Mutating a minibinder against a Citrobacter fimbrial protein

The starting design is a 63-residue minibinder with a strand near its N-terminus followed by two helices. It has no reliably modelled position on its target, a Citrobacter fimbrial protein or possibly one domain of it. All structures and binding effects here are computed, not measured.

Target: MDTQRIKLGLLSSAIGLLLSAQAFAADVVVTDAGKVHFKGNVVDSPCVVSAGDQGADLTVMLSDVALTQFYGASSSTSAGVAGNHKETFTINMEKCSSADVQNITFTFKGTPDTKDPTVLKNTSIATPAAVDVGIAIFDGATKLSLGTASGVLTIPAGETTGHKDFQADYYTTGTGVTKGAVDAVATFDVTFS

Starting design: KKKYRWNMIVFNSGGMDPELVKKYQKKFRELSKKANKAKTEEEREKYEKMMDEVVDELEKALQ

The predicted pose of the binder on its target:
Amino acid sequence: MDTQRIKLGLLSSAIGLLLSAQAFAADVVVTDAGKVHFKGNVVDSPCVVSAGDQGADLTVMLSDVALTQFYGASSSTSAGVAGNHKETFTINMEKCSSADVQNITFTFKGTPDTKDPTVLKNTSIATPAAVDVGIAIFDGATKLSLGTASGVLTIPAGETTGHKDFQADYYTTGTGVTKGAVDAVATFDVTFS
Amino acid sequence: KKKYRWNMIVFNSGGMDPELVKKYQKKFRELSKKANKAKTEEEREKYEKMMDEVVDELEKALQ
């Protein structure tokens, strides 16, 4: 019974019994109109935000990088070295209000690397997973620390779209870099001013 | 000045399960919509905490 108490989220009062019999006969939570679901929000965001070609979902594929890319002068790895394998990704702004100029910044967040909290931690559990390397995000030539706002994207009054490009790259966080998989996860906030 | 929490970006150099990633990205997106729709800061913070938990779950599930 307790595992099914969640069913009560829709119409847990006595009135809910009258409505719960409508579509599925099983759990009222899944009784959407036929097999067509109309979901949406009206939000007060000045723009619709999408990343990449598929709206809000983005996976950035990084090409392989040689361990020797991270060598310093002595053929040993060094911290704070980019992989020179930047991959560009784009955040698109659409359906923006045309009444006013939009000034937009992006702030990336995620699990920080333990040794260098400005970059994303490698969360891969592959065998092997790379050690002492994470993912840095770049705004043009500038490495963008986690939690730091990007440069401003300005969308002039009268325009309804815009975009900003960023790059992701490998970035060493210690001197004991080892080969292996690198995976990382970021989220971002969009700030309008 | 308004801040909106939007979506999850996954950086992948190794063999992540793309269907697993899509599942978590979808869950994150649904919570983001609720956070952006929230009428109180307390409600917004609740959903933002749940979004952080989705990221943590994905990071633990990556292989």

Each candidate is made from and compared with the reference, the best design so far. Mutated residues belong to the binder, and their contact partners to the target.

Candidate 1. What happens on changing lysine 37 to glutamine and lysine 60 to glutamine, one in each helix, neither with known contacts? Result: Predicted affinity is about the same. The binder still has no dependable placement, and the reference stays.

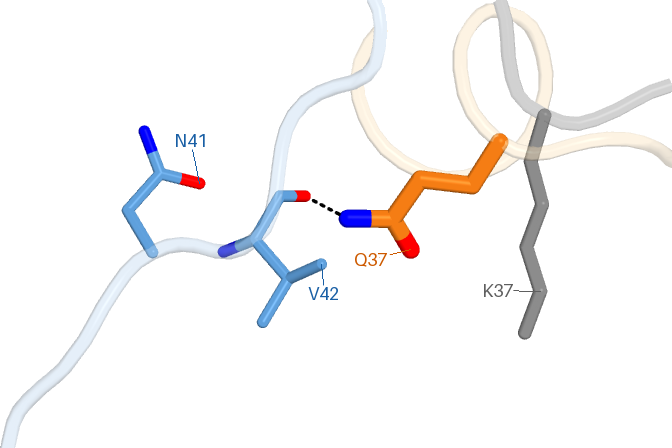
Lysine 37 to glutamine near target Asn41 and Val42, with the old side chain gray, the new orange and the target blue. The close-ups each come from a single predicted structure, whose polar contacts are dashed; a bond that most other predictions lack is treated as absent in the text.

Candidate 2. What about tyrosine 4 to arginine with arginine 5 to alanine, both in the still unplaced strand? Result: The prediction hardly moves. No trustworthy interface appears, and neither mutation is kept.

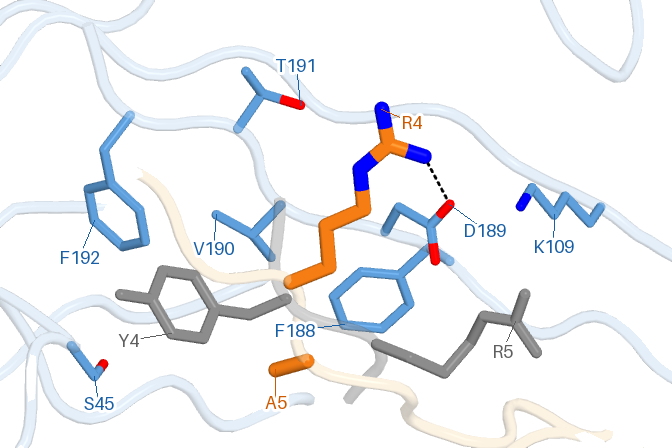
Tyrosine 4 to arginine and arginine 5 to alanine, with target Ser45, Lys109 and Phe188 to Phe192.

Candidate 3. Trp6, also in the strand, has no established partners. What follows from tryptophan 6 to arginine? Result: Predicted affinity rises, and this becomes the reference. The binder now docks, with Arg6 forming a salt bridge to Asp44, hydrogen bonding to Ser45 and lying against Val49, Phe188 and Val190. Its backbone pairs with Phe188. The polar contacts probably help settle the strand.

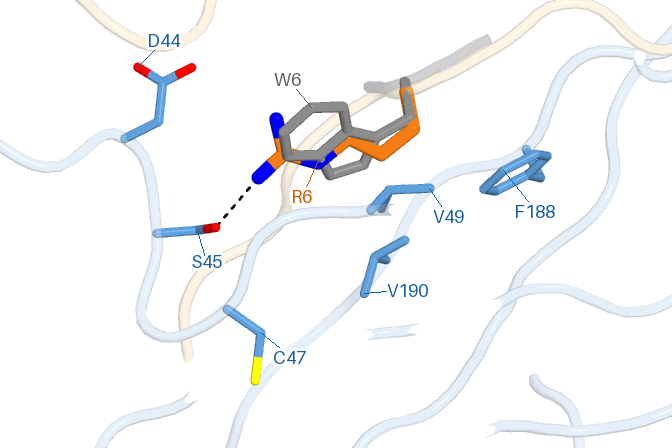
Tryptophan 6 to arginine, with target Asp44, Ser45, Val49, Phe188 and Val190.

Candidate 4. Strand residue Asn12 touches Met61 and makes backbone hydrogen bonds with Val60 and Leu62. How does asparagine 12 to threonine fare? Result: It roughly ties in the prediction and is not kept. Thr12 retains those contacts and adds a hydrogen bond to Asp183, but binder Ser13 loses its own, perhaps offsetting the gain.

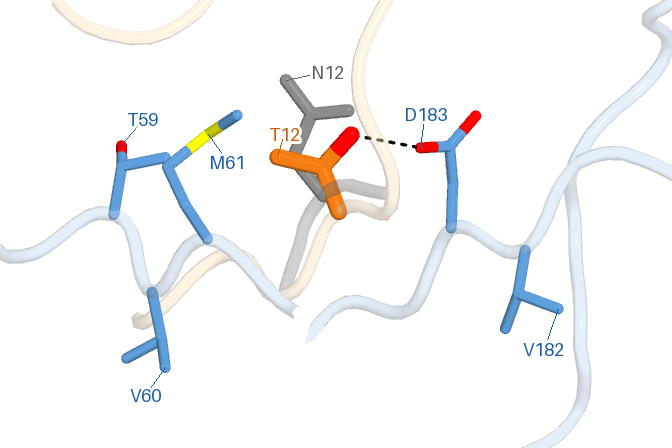
Asparagine 12 to threonine, with target Val60, Met61, Val182 and Asp183.

Candidate 5. In the strand, Tyr4 meets Asp44, Ser45, Pro46 and Phe192 and pairs with Val190, while Met8 rests against Val185. What do tyrosine 4 to histidine and methionine 8 to lysine do? Result: Predicted affinity falls sharply, and the docking becomes unreliable. A charge beside nonpolar Val185 may be costly, but the mutations cannot be separated.

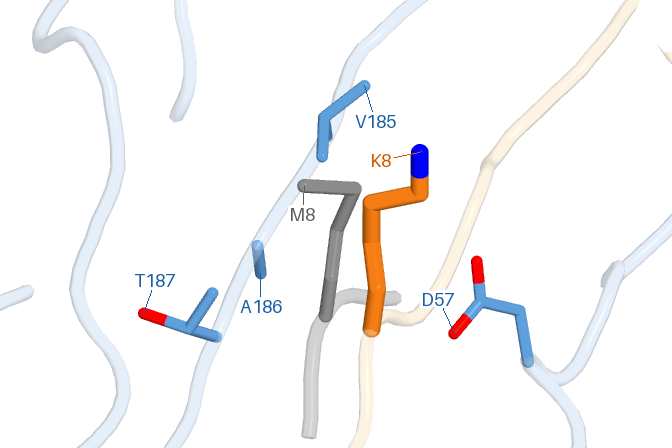
Methionine 8 to lysine, with target Asp57, Val185, Ala186 and Thr187.

Candidate 6. Arg6 reaches Asp44 and Ser45 beside a nonpolar patch. What is the effect of arginine 6 to lysine? Result: This is predicted to impair binding. Lys6 keeps the nonpolar and backbone contacts but loses both polar partners, suggesting that arginine's reach and branched tip matter beyond its charge.

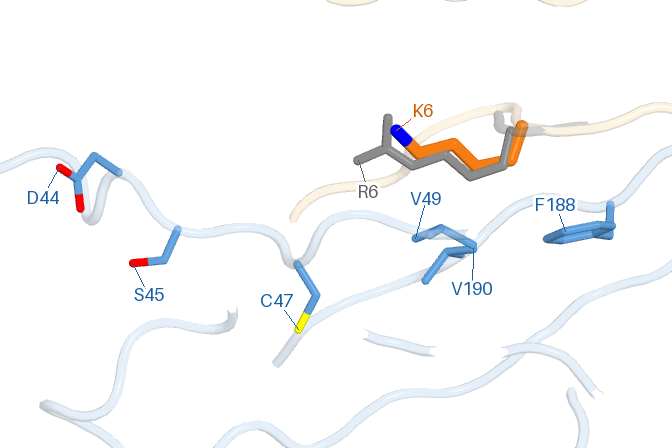
Arginine 6 to lysine, with target Asp44, Ser45, Val49 and Phe188.

Candidate 7. In the strand, Lys3 forms a salt bridge with Asp189 near the like-charged Lys109, and Val10 pairs with Leu58 and Val60. How do lysine 3 to glutamate and valine 10 to isoleucine compare? Result: The candidate comes out behind in the prediction. The binder shifts, Glu3 bridges to the target's Arg5, and Ile10 adds Thr59 and Val185. Binder Lys2 loses its pairing with Phe192, so a disturbed strand end may be responsible.

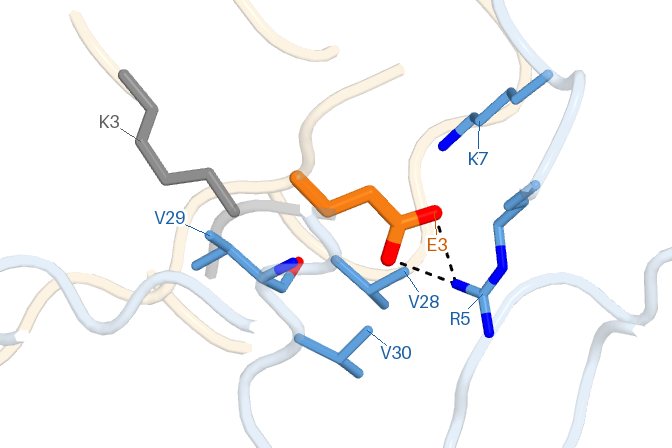
Lysine 3 to glutamate, the old binder laid onto the new pose, with target Arg5, Lys7 and Val28 to Val30.

Candidate 8. Val10 bonds through its backbone to Leu58 and Val60. What about valine 10 to histidine? Result: Predicted affinity drops steeply, and no credible placement remains. A bulky polar ring probably suits this paired stretch less than strand-favoring valine.

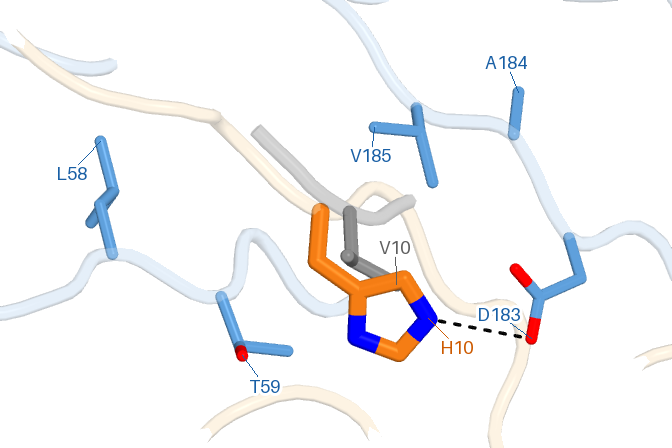
Valine 10 to histidine, with target Leu58, Thr59 and Val185.

Candidate 9. Gln25, in the first helix, touches Asp57 and hydrogen bonds to the Leu58 backbone. What does glutamine 25 to methionine do? Result: Predicted affinity falls. Met25 touches Leu58 but cannot replace the hydrogen bond, and binder Arg6 loses its pairing with Phe188. Either loss could contribute.

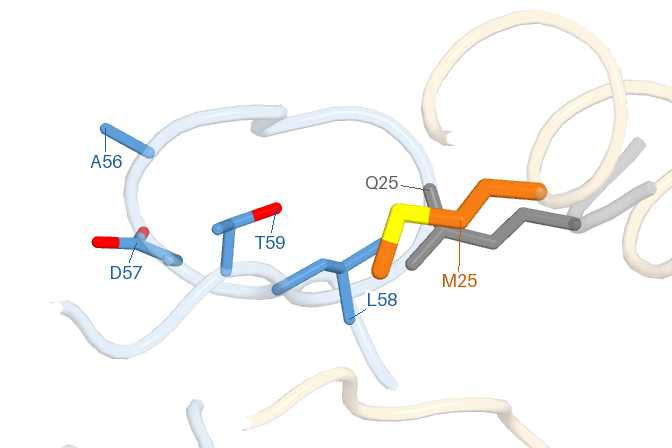
Glutamine 25 to methionine, with target Ala56 to Thr59.

Candidate 10. Strand residue Asn7 touches Phe188 and pairs with its backbone. What follows from asparagine 7 to tyrosine? Result: The mutation is predicted to improve binding and joins the reference. Tyr7 keeps the pairing, contacts Val49, Ala56, Phe188 and Val190, and hydrogen bonds to the Val49 backbone. Its ring likely fills nonpolar space that asparagine cannot. Contacts near the strand's start also rearrange.

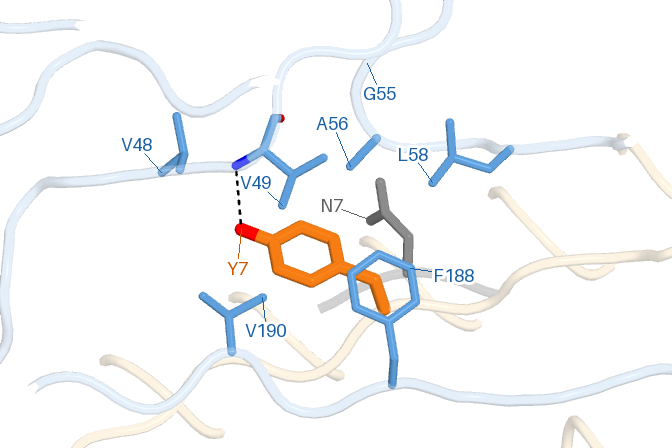
Asparagine 7 to tyrosine, with target Val49, Ala56, Phe188 and Val190.

Candidate 11. Pro18, in the first helix, has no persistent partner. How does proline 18 to methionine fare? Result: It comes out far behind in the prediction. Met18 reaches Thr59, while binder Arg5 loses Val48 and Phe192. The contacts hardly explain so large a drop; proline may help shape the helix's start.

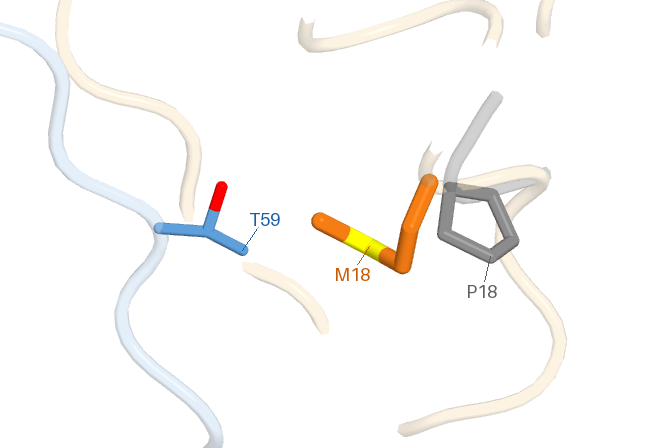
Proline 18 to methionine, with target Thr59.

Candidate 12. In the strand, Arg5 hydrogen bonds to the Ser45, Cys47 and Val190 backbones and touches Val48 and Phe192. Ile9 sits among Leu58, Val60, Phe89, Ala186 and Phe188. What happens with arginine 5 to lysine and isoleucine 9 to asparagine? Result: Predicted affinity plunges, and the placement becomes uncertain. Burying an amide in that hydrophobic pocket is a plausible cause, though losing arginine may also count.

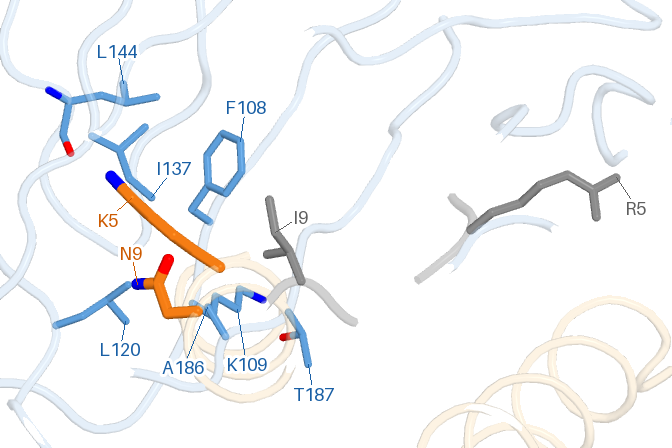
Isoleucine 9 to asparagine and arginine 5 to lysine, laid onto the earlier pose, with target Phe108, Leu120, Ile137 and Ala186.

Candidate 13. Lys3 now pairs with the Phe192 backbone. What about lysine 3 to tyrosine? Result: The change is predicted to impair binding. Tyr3 meets Pro46 but gives up the pairing, and binder Arg5 also loses Phe192. Again, the strand end seems to loosen.

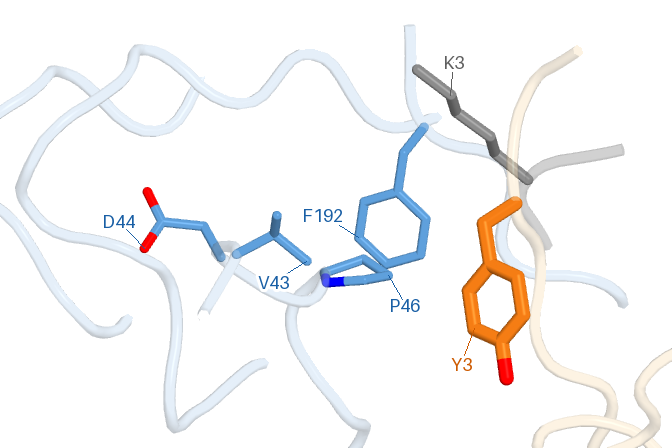
Lysine 3 to tyrosine, with target Asp44, Pro46 and Phe192.

Candidate 14. Phe28, in the first helix, leans against Thr187. What does phenylalanine 28 to asparagine do? Result: Predicted affinity falls greatly, leaving no dependable docking. One lost contact seems too little to explain this, so the ring may also support the binder's fold.

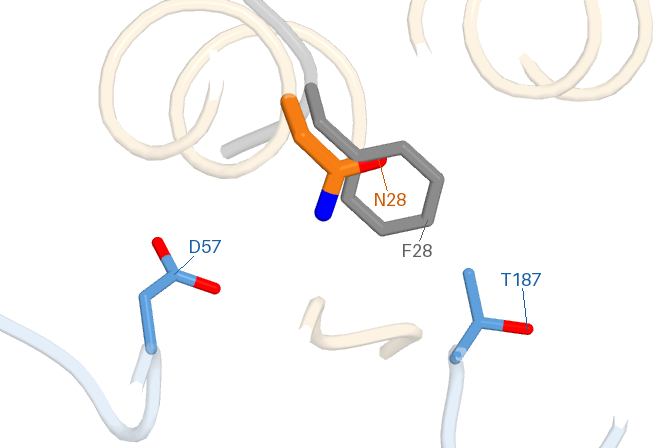
Phenylalanine 28 to asparagine, with target Asp57 and Thr187.

Candidate 15. Asn12 still meets Val60, Met61 and Leu62. How does asparagine 12 to threonine fare with Tyr7 present? Result: It comes out ahead in the prediction and is carried forward. Thr12 again adds a hydrogen bond to Asp183 as binder Ser13 loses one. Threonine's strand preference may help, but the contacts do not explain the difference from candidate 4.

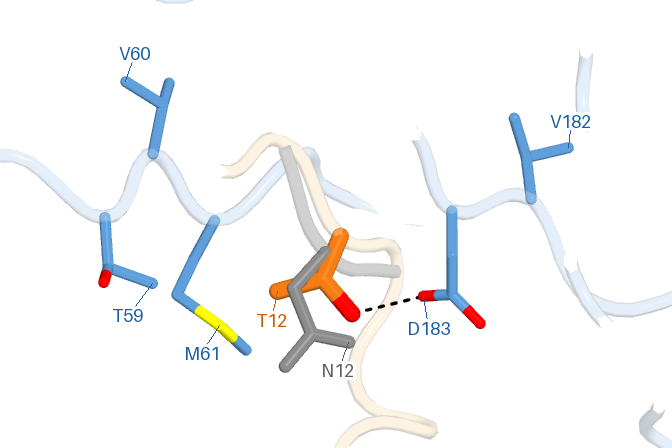
Asparagine 12 to threonine, with target Val60, Met61, Val182 and Asp183.

Candidate 16. Tyr4 now touches Asp189 and Thr191, and loop residue Ser13 hydrogen bonds to the Val182 backbone. What follows from tyrosine 4 to arginine and serine 13 to threonine? Result: Predicted affinity rises, and both enter the reference. Arg4 only grazes Val190 and Thr191, while Thr13 keeps its bonds and nestles against Tyr170 and Val182. The added methyl group may help, though neither mutation is tested alone.

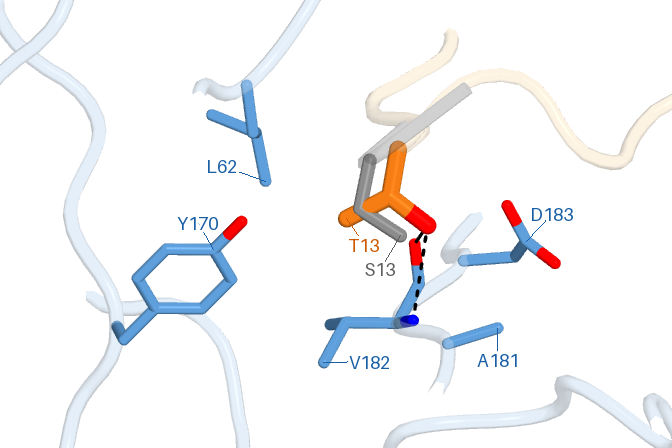
Serine 13 to threonine, with target Leu62, Tyr170 and Val182.

Candidate 17. Lys2, just before the strand, contacts Thr191 and Ser193, and Gln25 now only brushes Leu58 and Thr59. What about lysine 2 to proline with glutamine 25 to methionine? Result: The pair is predicted to improve binding and is kept. Pro2 skims Phe192, and Met25 lies against Asp57. Unlike in candidate 9, glutamine has no hydrogen bond to lose, and proline may stiffen the chain end. The credit cannot be divided.

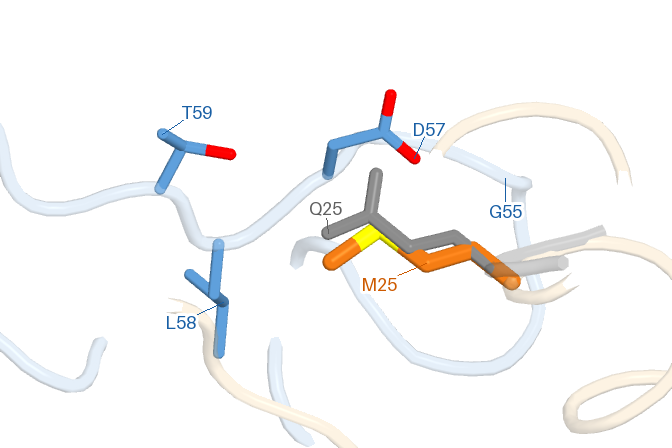
Glutamine 25 to methionine, with target Asp57, Leu58 and Thr59.

Candidate 18. Val55, in the second helix, touches Val185. What does valine 55 to alanine do? Result: Predicted affinity is essentially unchanged, and the reference stays. Ala55 scarcely reaches Val185 and Thr187, but binder Val10 gains Thr59 and binder Glu59 gains Thr123, perhaps compensating.

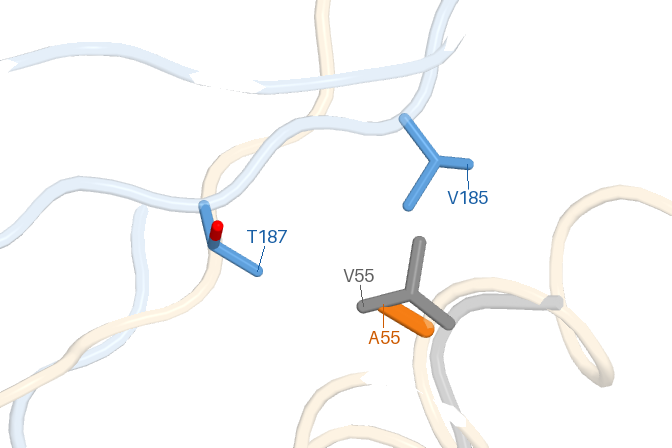
Valine 55 to alanine, with target Val185 and Thr187.

The best design is candidate 17, far ahead of the start in the prediction and with a confidently modelled interface. It carries Pro2, Arg4, Arg6, Tyr7, Thr12, Thr13 and Met25.

Final design: KPKRRRYMIVFTTGGMDPELVKKYMKKFRELSKKANKAKTEEEREKYEKMMDEVVDELEKALQ

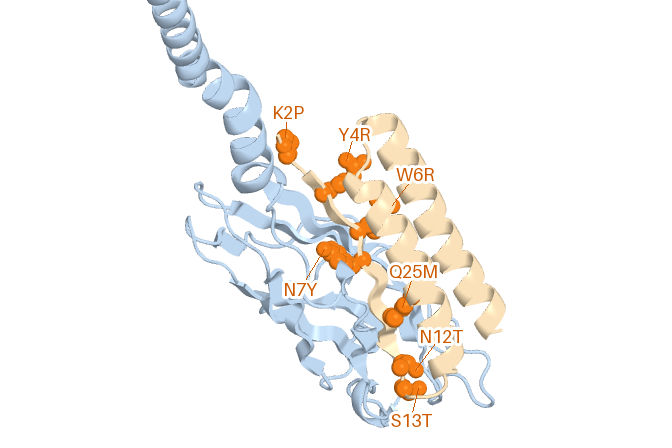
The final complex, with the target pale blue, the binder pale orange and side chains that differ from the start as orange spheres.

The predictions favor a binder strand that pairs with two target stretches, Val182 to Phe192 and Leu58 to Leu62. They favor hydrophobic side chains along it: binder Ile9 and Phe11 in the groove around target Val60 and Phe89, and binder Met8 and Val10 against target Val185. Binder position 7 suits an aromatic ring with a hydroxyl that reaches the target's Val49 backbone.

Arginine is preferred at binder position 6, where its salt bridge ends up with target Asp189 instead of Asp44. Binder Arg5 bonds to the target's Cys47 backbone, and threonines at 12 and 13 suit target Asp183 and Tyr170. From the helices, binder Phe28 covers target Thr187, and binder Arg29 bridges to target Asp57.

The predictions disfavor histidine at binder position 10, tyrosine at 3, methionine at 18 and asparagine at 28. Polar replacements at 8 and 9 also look risky, although each appears only alongside another mutation.